# Fitting a helical minibinder to a cupin domain

A tryptophan sits in a surface loop of our target, a cupin type-2 domain-containing protein. The site around it includes a glutamate on a strand, a Pro-Pro-Gly loop and a phenylalanine near the amino terminus.

Target sequence: MNPFITAATSISLLASANAIADPASGSDTTARDHLQTSISQNGSRPSAKGPADYFTGNVRVDPLFAVNPATNVSGAYVTFEPGARSAWHTHPAGQTLVVTAGTGWTQEWGGPIKEIHPGDVVTCPPGVKHWHGASPTTAMTHLAITGDLDGKNVEWMEKVSDEQYRK

Starting minibinder, 86 residues: SLKEVEDIIIMVNNKMLRDLYNNSGGKYSAKFWADLIKELKKEAEKMLKEYKKGKLKHLSLKEFKKYVKKKFGKVIKRVQKKHSKQ

Backbone model:
């Protein structure tokens, strides 16, 4: 009943980007690949739909890179249609968002909704309950760089109601 | 009411975690944050249990907020000390 105490199943949106291939164990490894910058072409990584359990409205997740032990972060673009938004949630190892297109809304629990625009950087400290999404009238895309703690990067809570989704 | 008390606990939790994060310059590990979040959750559950039993109902909401800040402050100091000795 208590939203603060509710144990939420941790399901990472970036889990679909967890397809960490182990190409070095394959039979076709060249010395050139070991000495060069790796480039993952735009359009070569499948998109995923934001699960309805954790989002209101239509959301698309475009994975960029899976968690790497050396950096301990994963990356994705997330696109929200107008009115779409995440549930309330926390990140056990924090998250940084960079808005790349459109107009976004974000809110920490107990605070006001803040509008965010392309180039804005949103820092979500570990354990802080918040949500983010598009404004009611404009789609929004942001980069998400999300920390990982033992395979867990998000704790989902309740959906943001239409009553809460008001400035 | 119970809702108001729950909201205060979450708001104080958020503010104290954000302030600590902003003032730390990135010096705390993921294990530190995990321990801190776990210990703050334990303290929050304890306060809610005591409130439901009637123990904290004599406090105004303003007094309750100060109480939460004091309790969470002690948790933060304890976890900081634990990790500084590692």
């Amino acid at each position: 009943m208590n939203p603060f105490i509710t144990a939420a199943t941790s399901i990472s949106l970036l889990a679909s980007a967890n397809a960490i291939a182990d190409p070095a164990s394959g039979s076709d490894t060249t010395a050139r690949d070991h000495l060069q910058t790796s480039i993952s072409q735009n359009g070569s990584r499948p998109s995923a739909k934001g699960p309805a359990d954790y989002f209101t409205g239509n959301v698309r997740v475009d994975p960029l890179f899976a968690v790497n032990p050396a950096t301990n972060v994963s990356g994705a673009y997330v696109t929200f249609e107008p009115g779409a938004r995440s549930a309330w949630h926390t990140h056990p190892a924090g998250q940084t968002l960079v808005v790349t297109a459109g107009t976004g809304w974000t809110q920490e629990w107990g605070g006001p909704i803040k509008e965010i625009h392309p180039g804005d950087v949103v820092t979500c400290p570990p354990g802080v309950k918040h949500w983010h999404g598009a404004s009611p009238t404009t789609a929004m895309t942001h980069l998400a760089i999300t920390g990982d703690l033992d395979g867990k990067n998000v704790e989902w809570m309740e959906k943001v109601s239409d009553e809460q989704y008001r400035k | 009411s119970l809702k108001e008390v729950e909201d205060i606990i979450i708001m104080v939790n958020n503010k104290m975690l954000r302030d600590l994060y902003n003032n730390s310059g990135g010096k705390y590990s993921a294990k530190f944050w995990a321990d801190l979040i776990k210990e703050l959750k334990k303290e929050a559950e304890k306060m809610l249990k005591e409130y439901k039993k009637g123990k904290l109902k004599h406090l105004s909401l303003k007094e309750f907020k100060k109480y939460v800040k004091k309790k969470f402050g002690k948790v933060i100091k304890r976890v900081q000390k634990k990790h500084s000795k590692q």

Every structure and binding effect described here is predicted by computation, not measured. Each round mutates the incumbent, the best design so far. Mutated residues always belong to the binder, and the partners they touch belong to the target.

## The binder's two contact helices

Round 1 changes tyrosine 21 to aspartate and alanine 34 to methionine. Tyr21, on helix 1, lies against the target's Thr123, Pro125 and Pro126, while Ala34, on helix 2, meets Leu149. Judged against the incumbent, the pair confers greatly diminished predicted binding. No reliable bound arrangement emerges. Aromatic rings stack well on prolines, so a small, charged aspartate is plausibly a poor substitute, though the methionine may also crowd its neighbor.

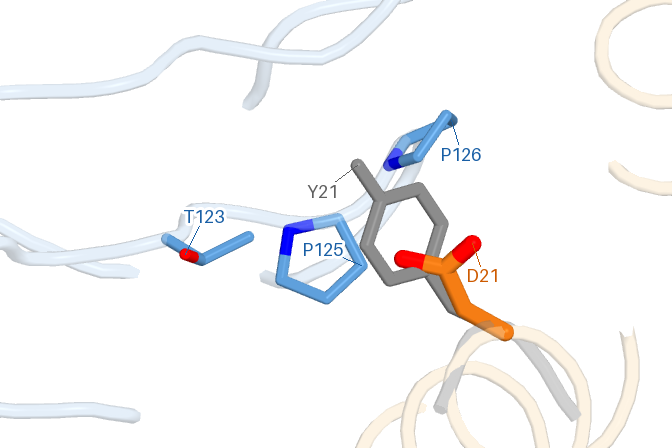
Tyrosine 21 to aspartate, overlaid on the incumbent's pose, with the old side chain gray, the new one orange and target Thr123, Pro125 and Pro126 blue. The close-ups each come from a single predicted structure, whose polar contacts are dashed; the text goes by what most predictions agree on, which may be fewer bonds.

Round 2 takes methionine 11 to glutamate and tryptophan 33 to tyrosine. Met11 rests on the target's Trp109 and Gly110, and Trp33 on Pro126. The variant's modelled hold on the target is looser than the incumbent's. Glu11 finds no lasting partner, while Tyr33 still reaches Pro126. Either the lost contact or the smaller ring could be responsible.

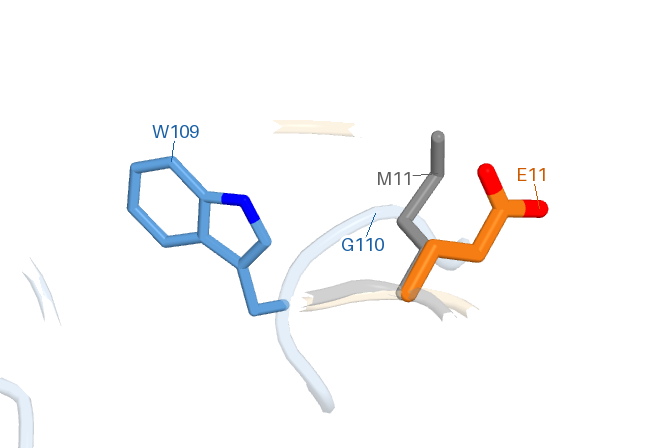
Methionine 11 to glutamate, beside target Trp109 and Gly110.

Round 3 changes asparagine 14 to phenylalanine and alanine 30 to methionine. Asn14 touches the target's Val128 and hydrogen-bonds to the backbone of Lys129, whereas Ala30 only grazes Leu149. The complex is predicted to form far less readily. The binder cannot be placed with confidence, perhaps because phenylalanine adds bulk and cannot replace the amide's hydrogen bond.

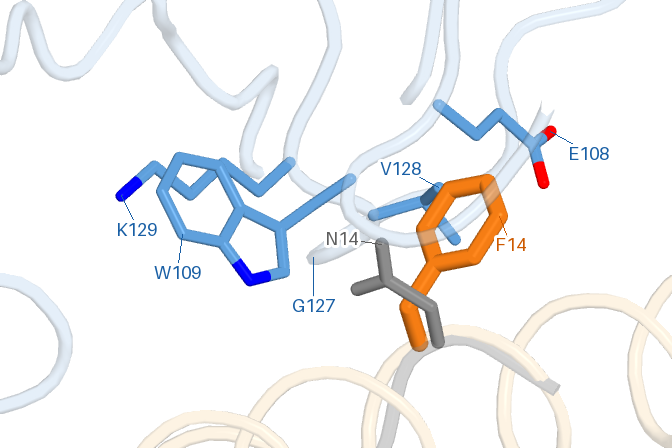
Asparagine 14 to phenylalanine, overlaid on the incumbent's pose near target Trp109, Val128 and Lys129.

Round 4 pairs isoleucine 10 to valine with arginine 18 to leucine. Ile10 contacts the target's Trp109 and Lys129. Arg18 forms a salt bridge with Glu108, leans on Pro125 and hydrogen-bonds to the Thr123 backbone. In the prediction, this set falls far behind the incumbent and has no dependable pose. Leucine can make neither of arginine's polar interactions, which makes it the likelier cause.

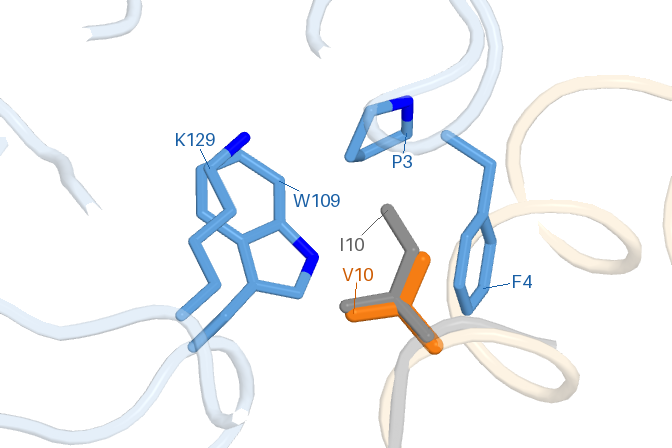
Isoleucine 10 to valine, among target Pro3, Phe4, Trp109 and Lys129.

Round 5 combines aspartate 7 to glutamate with tryptophan 33 to tyrosine. Asp7 just brushes the target's Trp109, and Trp33 covers Pro126. Set against the incumbent, the variant's computed binding is inferior. Glu7 now rests on Trp109 and Tyr33 keeps Pro126, so the contacts do not explain the loss. Two setbacks sharing Tyr33 suggest that the larger ring matters, although neither isolates it.

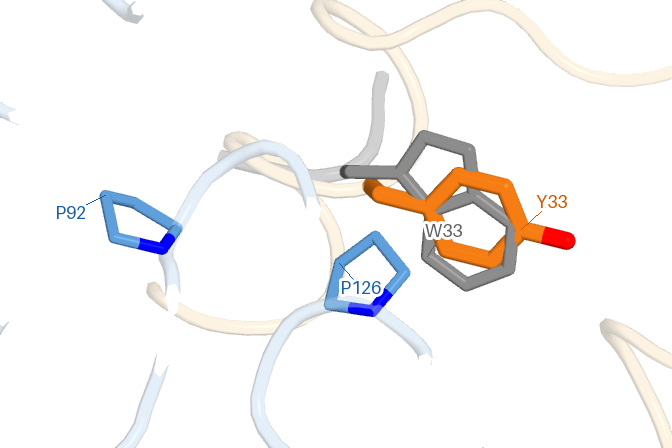
Tryptophan 33 to tyrosine, beside target Pro92 and Pro126.

## Around the target's Pro-Pro-Gly loop

Round 6 changes alanine 34 to leucine and isoleucine 37 to asparagine. Ala34 meets the target's Leu149, and Ile37 sits over Pro126 and Gly127. Together the mutations confer sharply diminished predicted binding, and the binder's position becomes uncertain. Asparagine may cover this nonpolar patch poorly, and leucine, like methionine earlier, may be too large for position 34.

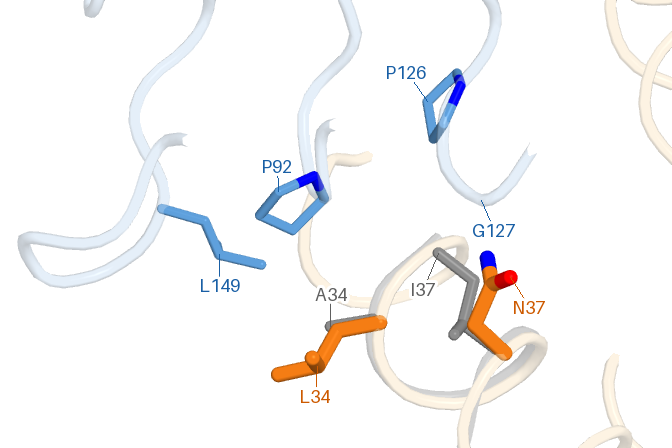
Isoleucine 37 to asparagine and alanine 34 to leucine, with target Pro126, Gly127 and Leu149.

Round 7 takes aspartate 7 to methionine and leucine 17 to histidine. Asp7 skims the target's Trp109, while Leu17 lies on Gly127. The variant's expected hold is much looser than the incumbent's, with no trustworthy complex to inspect. Glycine leaves its backbone open to close approach, and leucine may fit there better than a rigid, polar ring.

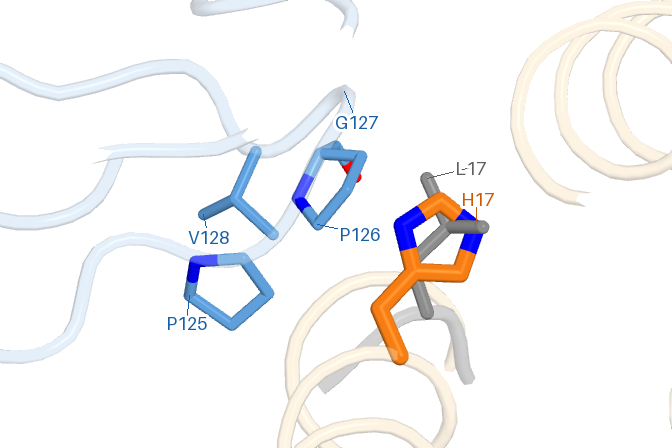
Leucine 17 to histidine, facing target Pro125, Pro126, Gly127 and Val128.

Round 8 joins isoleucine 10 to valine with tryptophan 33 to methionine. Ile10 touches the target's Trp109 and Lys129, and Trp33 touches Pro126. The modelled complex forms less readily. Yet Val10 keeps both partners and adds Pro3 and Phe4, and Met33 stays on Pro126. The contacts offer no clear explanation, though a flexible chain may cover proline less well than a broad ring.

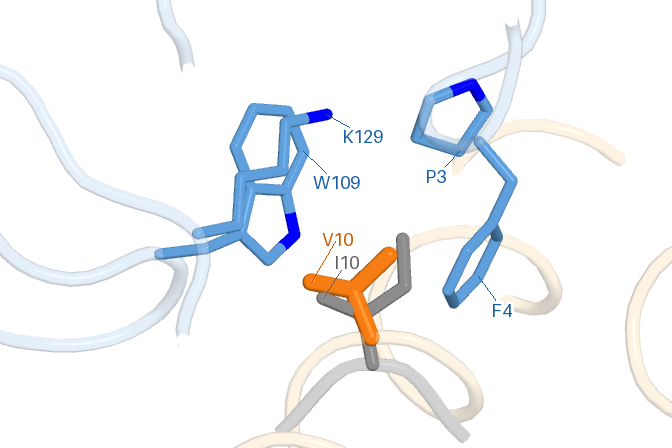
Isoleucine 10 to valine, with target Pro3, Phe4, Trp109 and Lys129.

Round 9 changes methionine 11 to alanine and tyrosine 21 to leucine. Met11 contacts the target's Trp109 and Gly110, and Tyr21 spans Thr123, Pro125 and Pro126. The pair is predicted to underperform the incumbent by a wide margin and gives no convincing placement. Position 21 may need a flat ring as well as nonpolar character, but the shortened residue 11 could contribute.

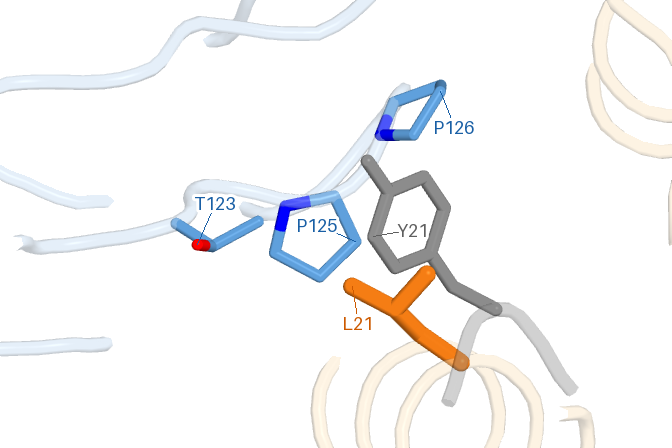
Tyrosine 21 to leucine, beside target Thr123, Pro125 and Pro126.

Round 10 takes arginine 18 to methionine and tyrosine 21 to phenylalanine. Arg18 bonds to the target's Glu108 and Thr123, next to Tyr21 on the prolines. Computed binding is far inferior to the incumbent's, and no clear pose results. Since phenylalanine preserves the ring, suspicion falls on the missing arginine, although tyrosine's hydroxyl is gone too.

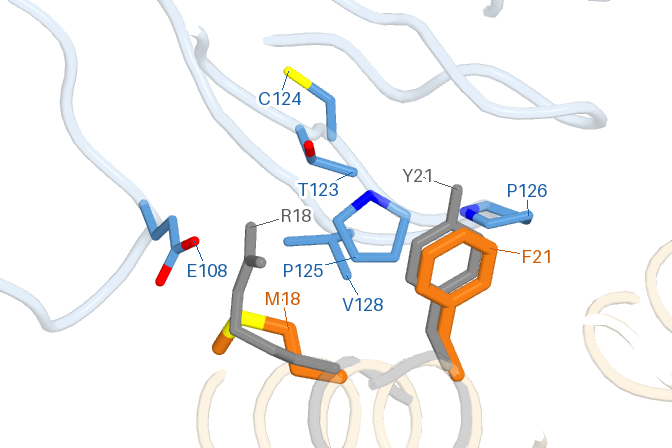
Arginine 18 to methionine and tyrosine 21 to phenylalanine, with target Glu108, Thr123, Pro125 and Pro126.

Round 11 changes asparagine 14 to tryptophan and lysine 41 to tyrosine. Asn14 meets the target's Val128 and Lys129 backbone, while Lys41 lightly touches Phe4, Ile5, Thr6 and Glu155. The mutations confer greatly diminished binding in the prediction, leaving the interface unresolved. As in round 3, a bulky ring probably cannot stand in for a compact hydrogen-bonding group.

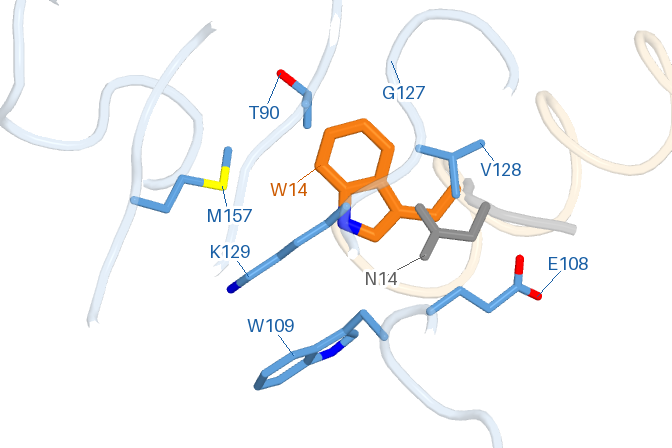
Asparagine 14 to tryptophan, near target Trp109, Gly127, Val128 and Lys129.

Round 12 pairs arginine 18 to lysine with tyrosine 21 to leucine. Arg18 links the target's Glu108 and Thr123, and Tyr21 covers Thr123 and both prolines. The variant's modelled hold is far looser, with no credible docking. Lysine keeps the charge but lacks arginine's reach and forked hydrogen-bonding tip. That may matter, but Leu21 also appears in round 9 and could account for the loss alone.

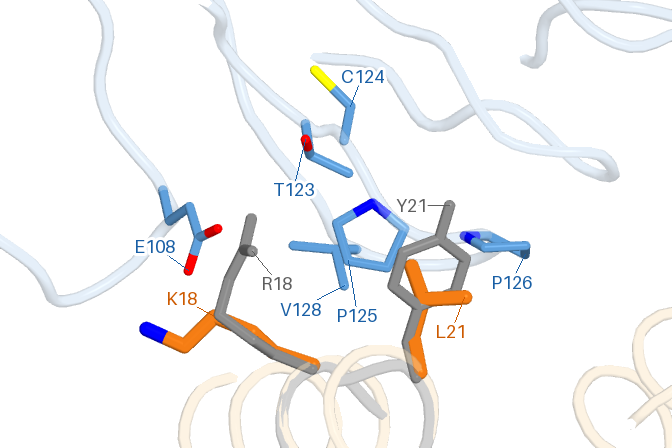
Arginine 18 to lysine and tyrosine 21 to leucine, overlaid on the incumbent's pose by target Glu108, Thr123, Pro125 and Pro126.

## The target's amino terminus and tryptophan loop

Round 13 changes methionine 11 to lysine and leucine 48 to glutamate. Met11 lies on the target's Trp109 and Gly110, and Leu48 scarcely reaches Asn2. The complex is predicted to form more readily, and this variant becomes the incumbent. Lys11 retains only Gly110, and Glu48 settles against Asn2. The binder's Asp7 gains a hydrogen bond to target Trp109, and its Asn14 gains one to that residue's backbone. Polar residues may suit these edge positions, or removing methionine may let helix 1 seat differently.

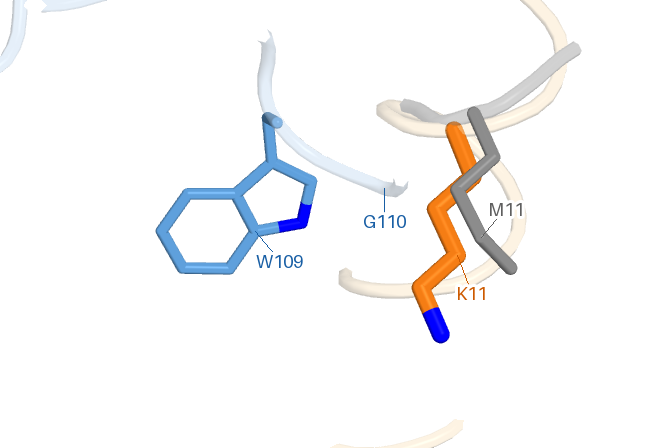
Methionine 11 to lysine, beside target Trp109 and Gly110.

Round 14 takes asparagine 13 to isoleucine and lysine 41 to phenylalanine. In the incumbent, both old residues touch the target's Phe4. This set greatly underperforms the incumbent in the prediction. Ile13 has no consistent partner, while Phe41 contacts Phe4, as the binder's Ile10 and Glu48 now do. Those gains leave the result largely unexplained, though losing a positive charge near target Glu155 may hurt.

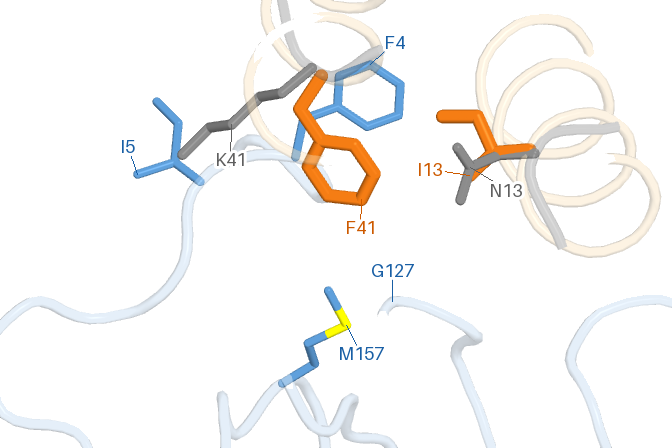
Lysine 41 to phenylalanine and asparagine 13 to isoleucine, with target Phe4, Ile5, Gly127 and Met157.

Round 15 changes isoleucine 10 to valine and lysine 11 to alanine. Ile10 currently meets the target's Pro3, Trp109 and Lys129, and Lys11 meets Gly110. Computed binding is superior to the incumbent's, so both mutations carry forward. Val10 keeps the same partners, Ala11 only grazes Trp109 and Gly110, and the binder's Asp7 trades its hydrogen bond to Trp109 for packing. Smaller side chains may ease the helix against this loop. Both appeared in earlier setbacks, which suggests that their companion mutations did the damage, although the surrounding design has since changed.

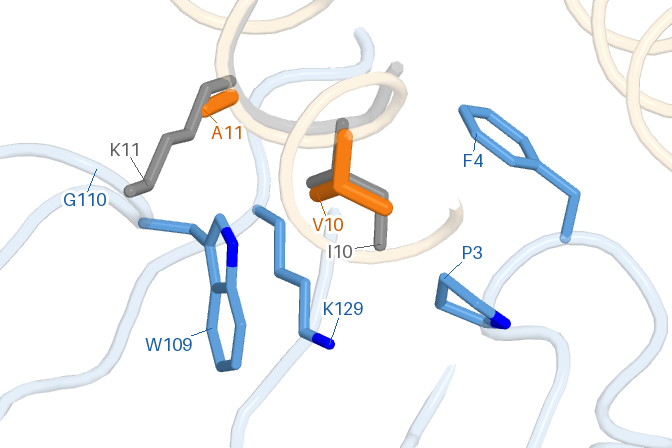
Isoleucine 10 to valine and lysine 11 to alanine, with target Pro3, Trp109, Gly110 and Lys129.

Round 16 combines asparagine 13 to tyrosine with serine 84 to alanine. Asn13 rests on the target's Phe4, while Ser84, on helix 3, has no stable target contact. The variant's predicted hold is firmer, and it becomes the incumbent. Tyr13 touches Phe4 and Gly127 and hydrogen-bonds to the Gly127 backbone, while Ala84 stays off the interface. The binder's Lys41 gains a salt bridge to target Glu155, though its Asp7 and Val10 lose packing against Trp109 and Lys129, respectively. Tyrosine is the likelier contributor, offering a ring and a hydroxyl that isoleucine lacks.

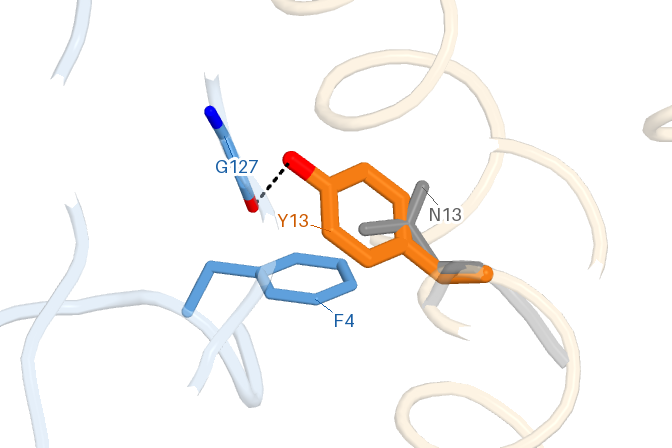
Asparagine 13 to tyrosine, with target Phe4 and Gly127.

## The flanks of the site

Round 17 changes lysine 41 to arginine and phenylalanine 64 to leucine. Lys41 lies against the target's Phe4 and pairs with Glu155, whereas Phe64, on helix 3, has no regular target partner. The modelled complex forms more readily, and both mutations are kept. Arg41 preserves lysine's contacts, and Leu64 remains unengaged. The binder's Asp7 regains packing on target Trp109 and adds a backbone hydrogen bond, while binder Ile9 leaves Phe4. Arginine's flat, charged tip may suit a ring and a carboxylate together, but an internal adjustment from Leu64 is also possible.

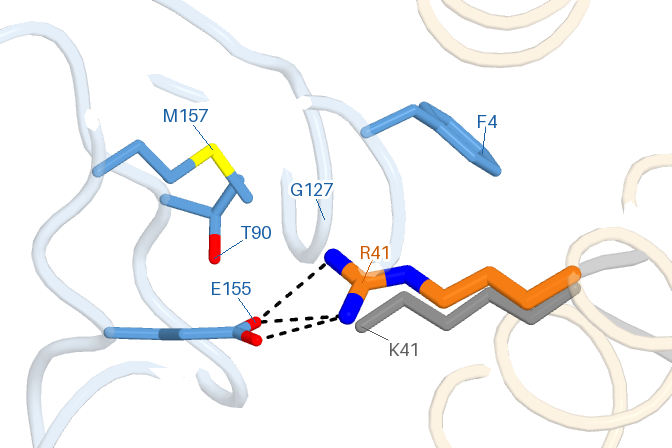
Lysine 41 to arginine, near target Phe4, Glu155 and Met157.

Round 18 takes asparagine 22 to phenylalanine and alanine 30 to leucine. Neither old residue consistently touches the target. Predicted binding is about level with the incumbent's, so neither mutation is kept. Phe22 reaches the target's Thr123 and Pro125, and Leu30 reaches Ala93 and Leu149. However, the binder's Arg18 loses its Thr123 hydrogen bond and Pro125 contact, and its Tyr21 leaves Thr123. The new contacts seem simply to displace existing ones.

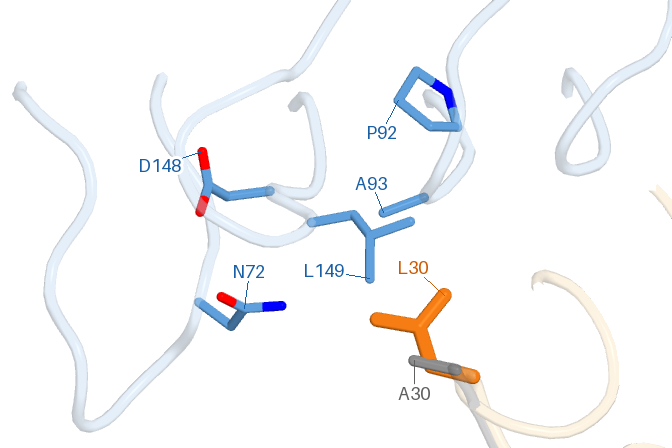
Alanine 30 to leucine, near target Pro92, Ala93 and Leu149.

## The whole interface

The best design is the one from round 17, predicted to bind far better than the start and with a confidently modelled interface. It carries Val10, Ala11, Tyr13, Arg41, Glu48, Leu64 and Ala84.

Final sequence: SLKEVEDIIVAVYNKMLRDLYNNSGGKYSAKFWADLIKELRKEAEKMEKEYKKGKLKHLSLKELKKYVKKKFGKVIKRVQKKHAKQ

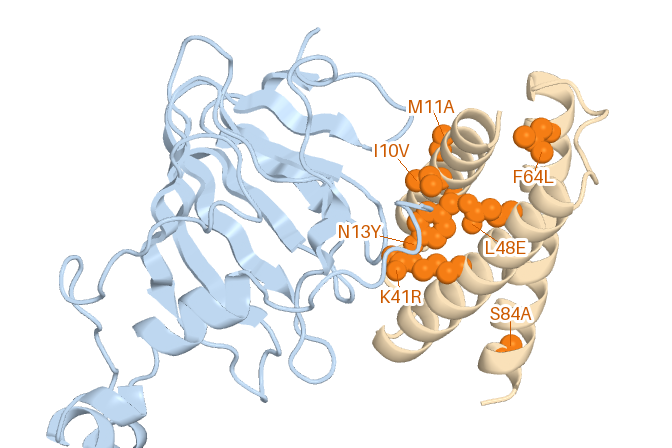
The final complex, with the target pale blue, the binder pale orange and side chains that differ from the start as orange spheres.

Because every mutation comes with a companion, preferences at single positions remain inferences. The predictions favor covering the target's Pro-Pro-Gly loop with the binder's aromatic Tyr21 and Trp33 and aliphatic Leu17 and Ile37. They also favor keeping two polar anchors, a compact asparagine at 14 for the backbone of target Trp109 and Lys129, and an arginine at 18 for target Glu108 and Thr123.

Beside the target's Phe4, they favor side chains that both pack and make polar bonds: tyrosine at 13, reaching Gly127, and arginine at 41, reaching Glu155. Small residues at binder positions 10 and 11 suit the tryptophan loop, and glutamate at 48 fits beside target Asn2. The predictions argue against bulky rings at 14, enlarging 34, shrinking 21 or 33, putting polar groups at 17 or 37, and removing the positive charge at 18 or 41.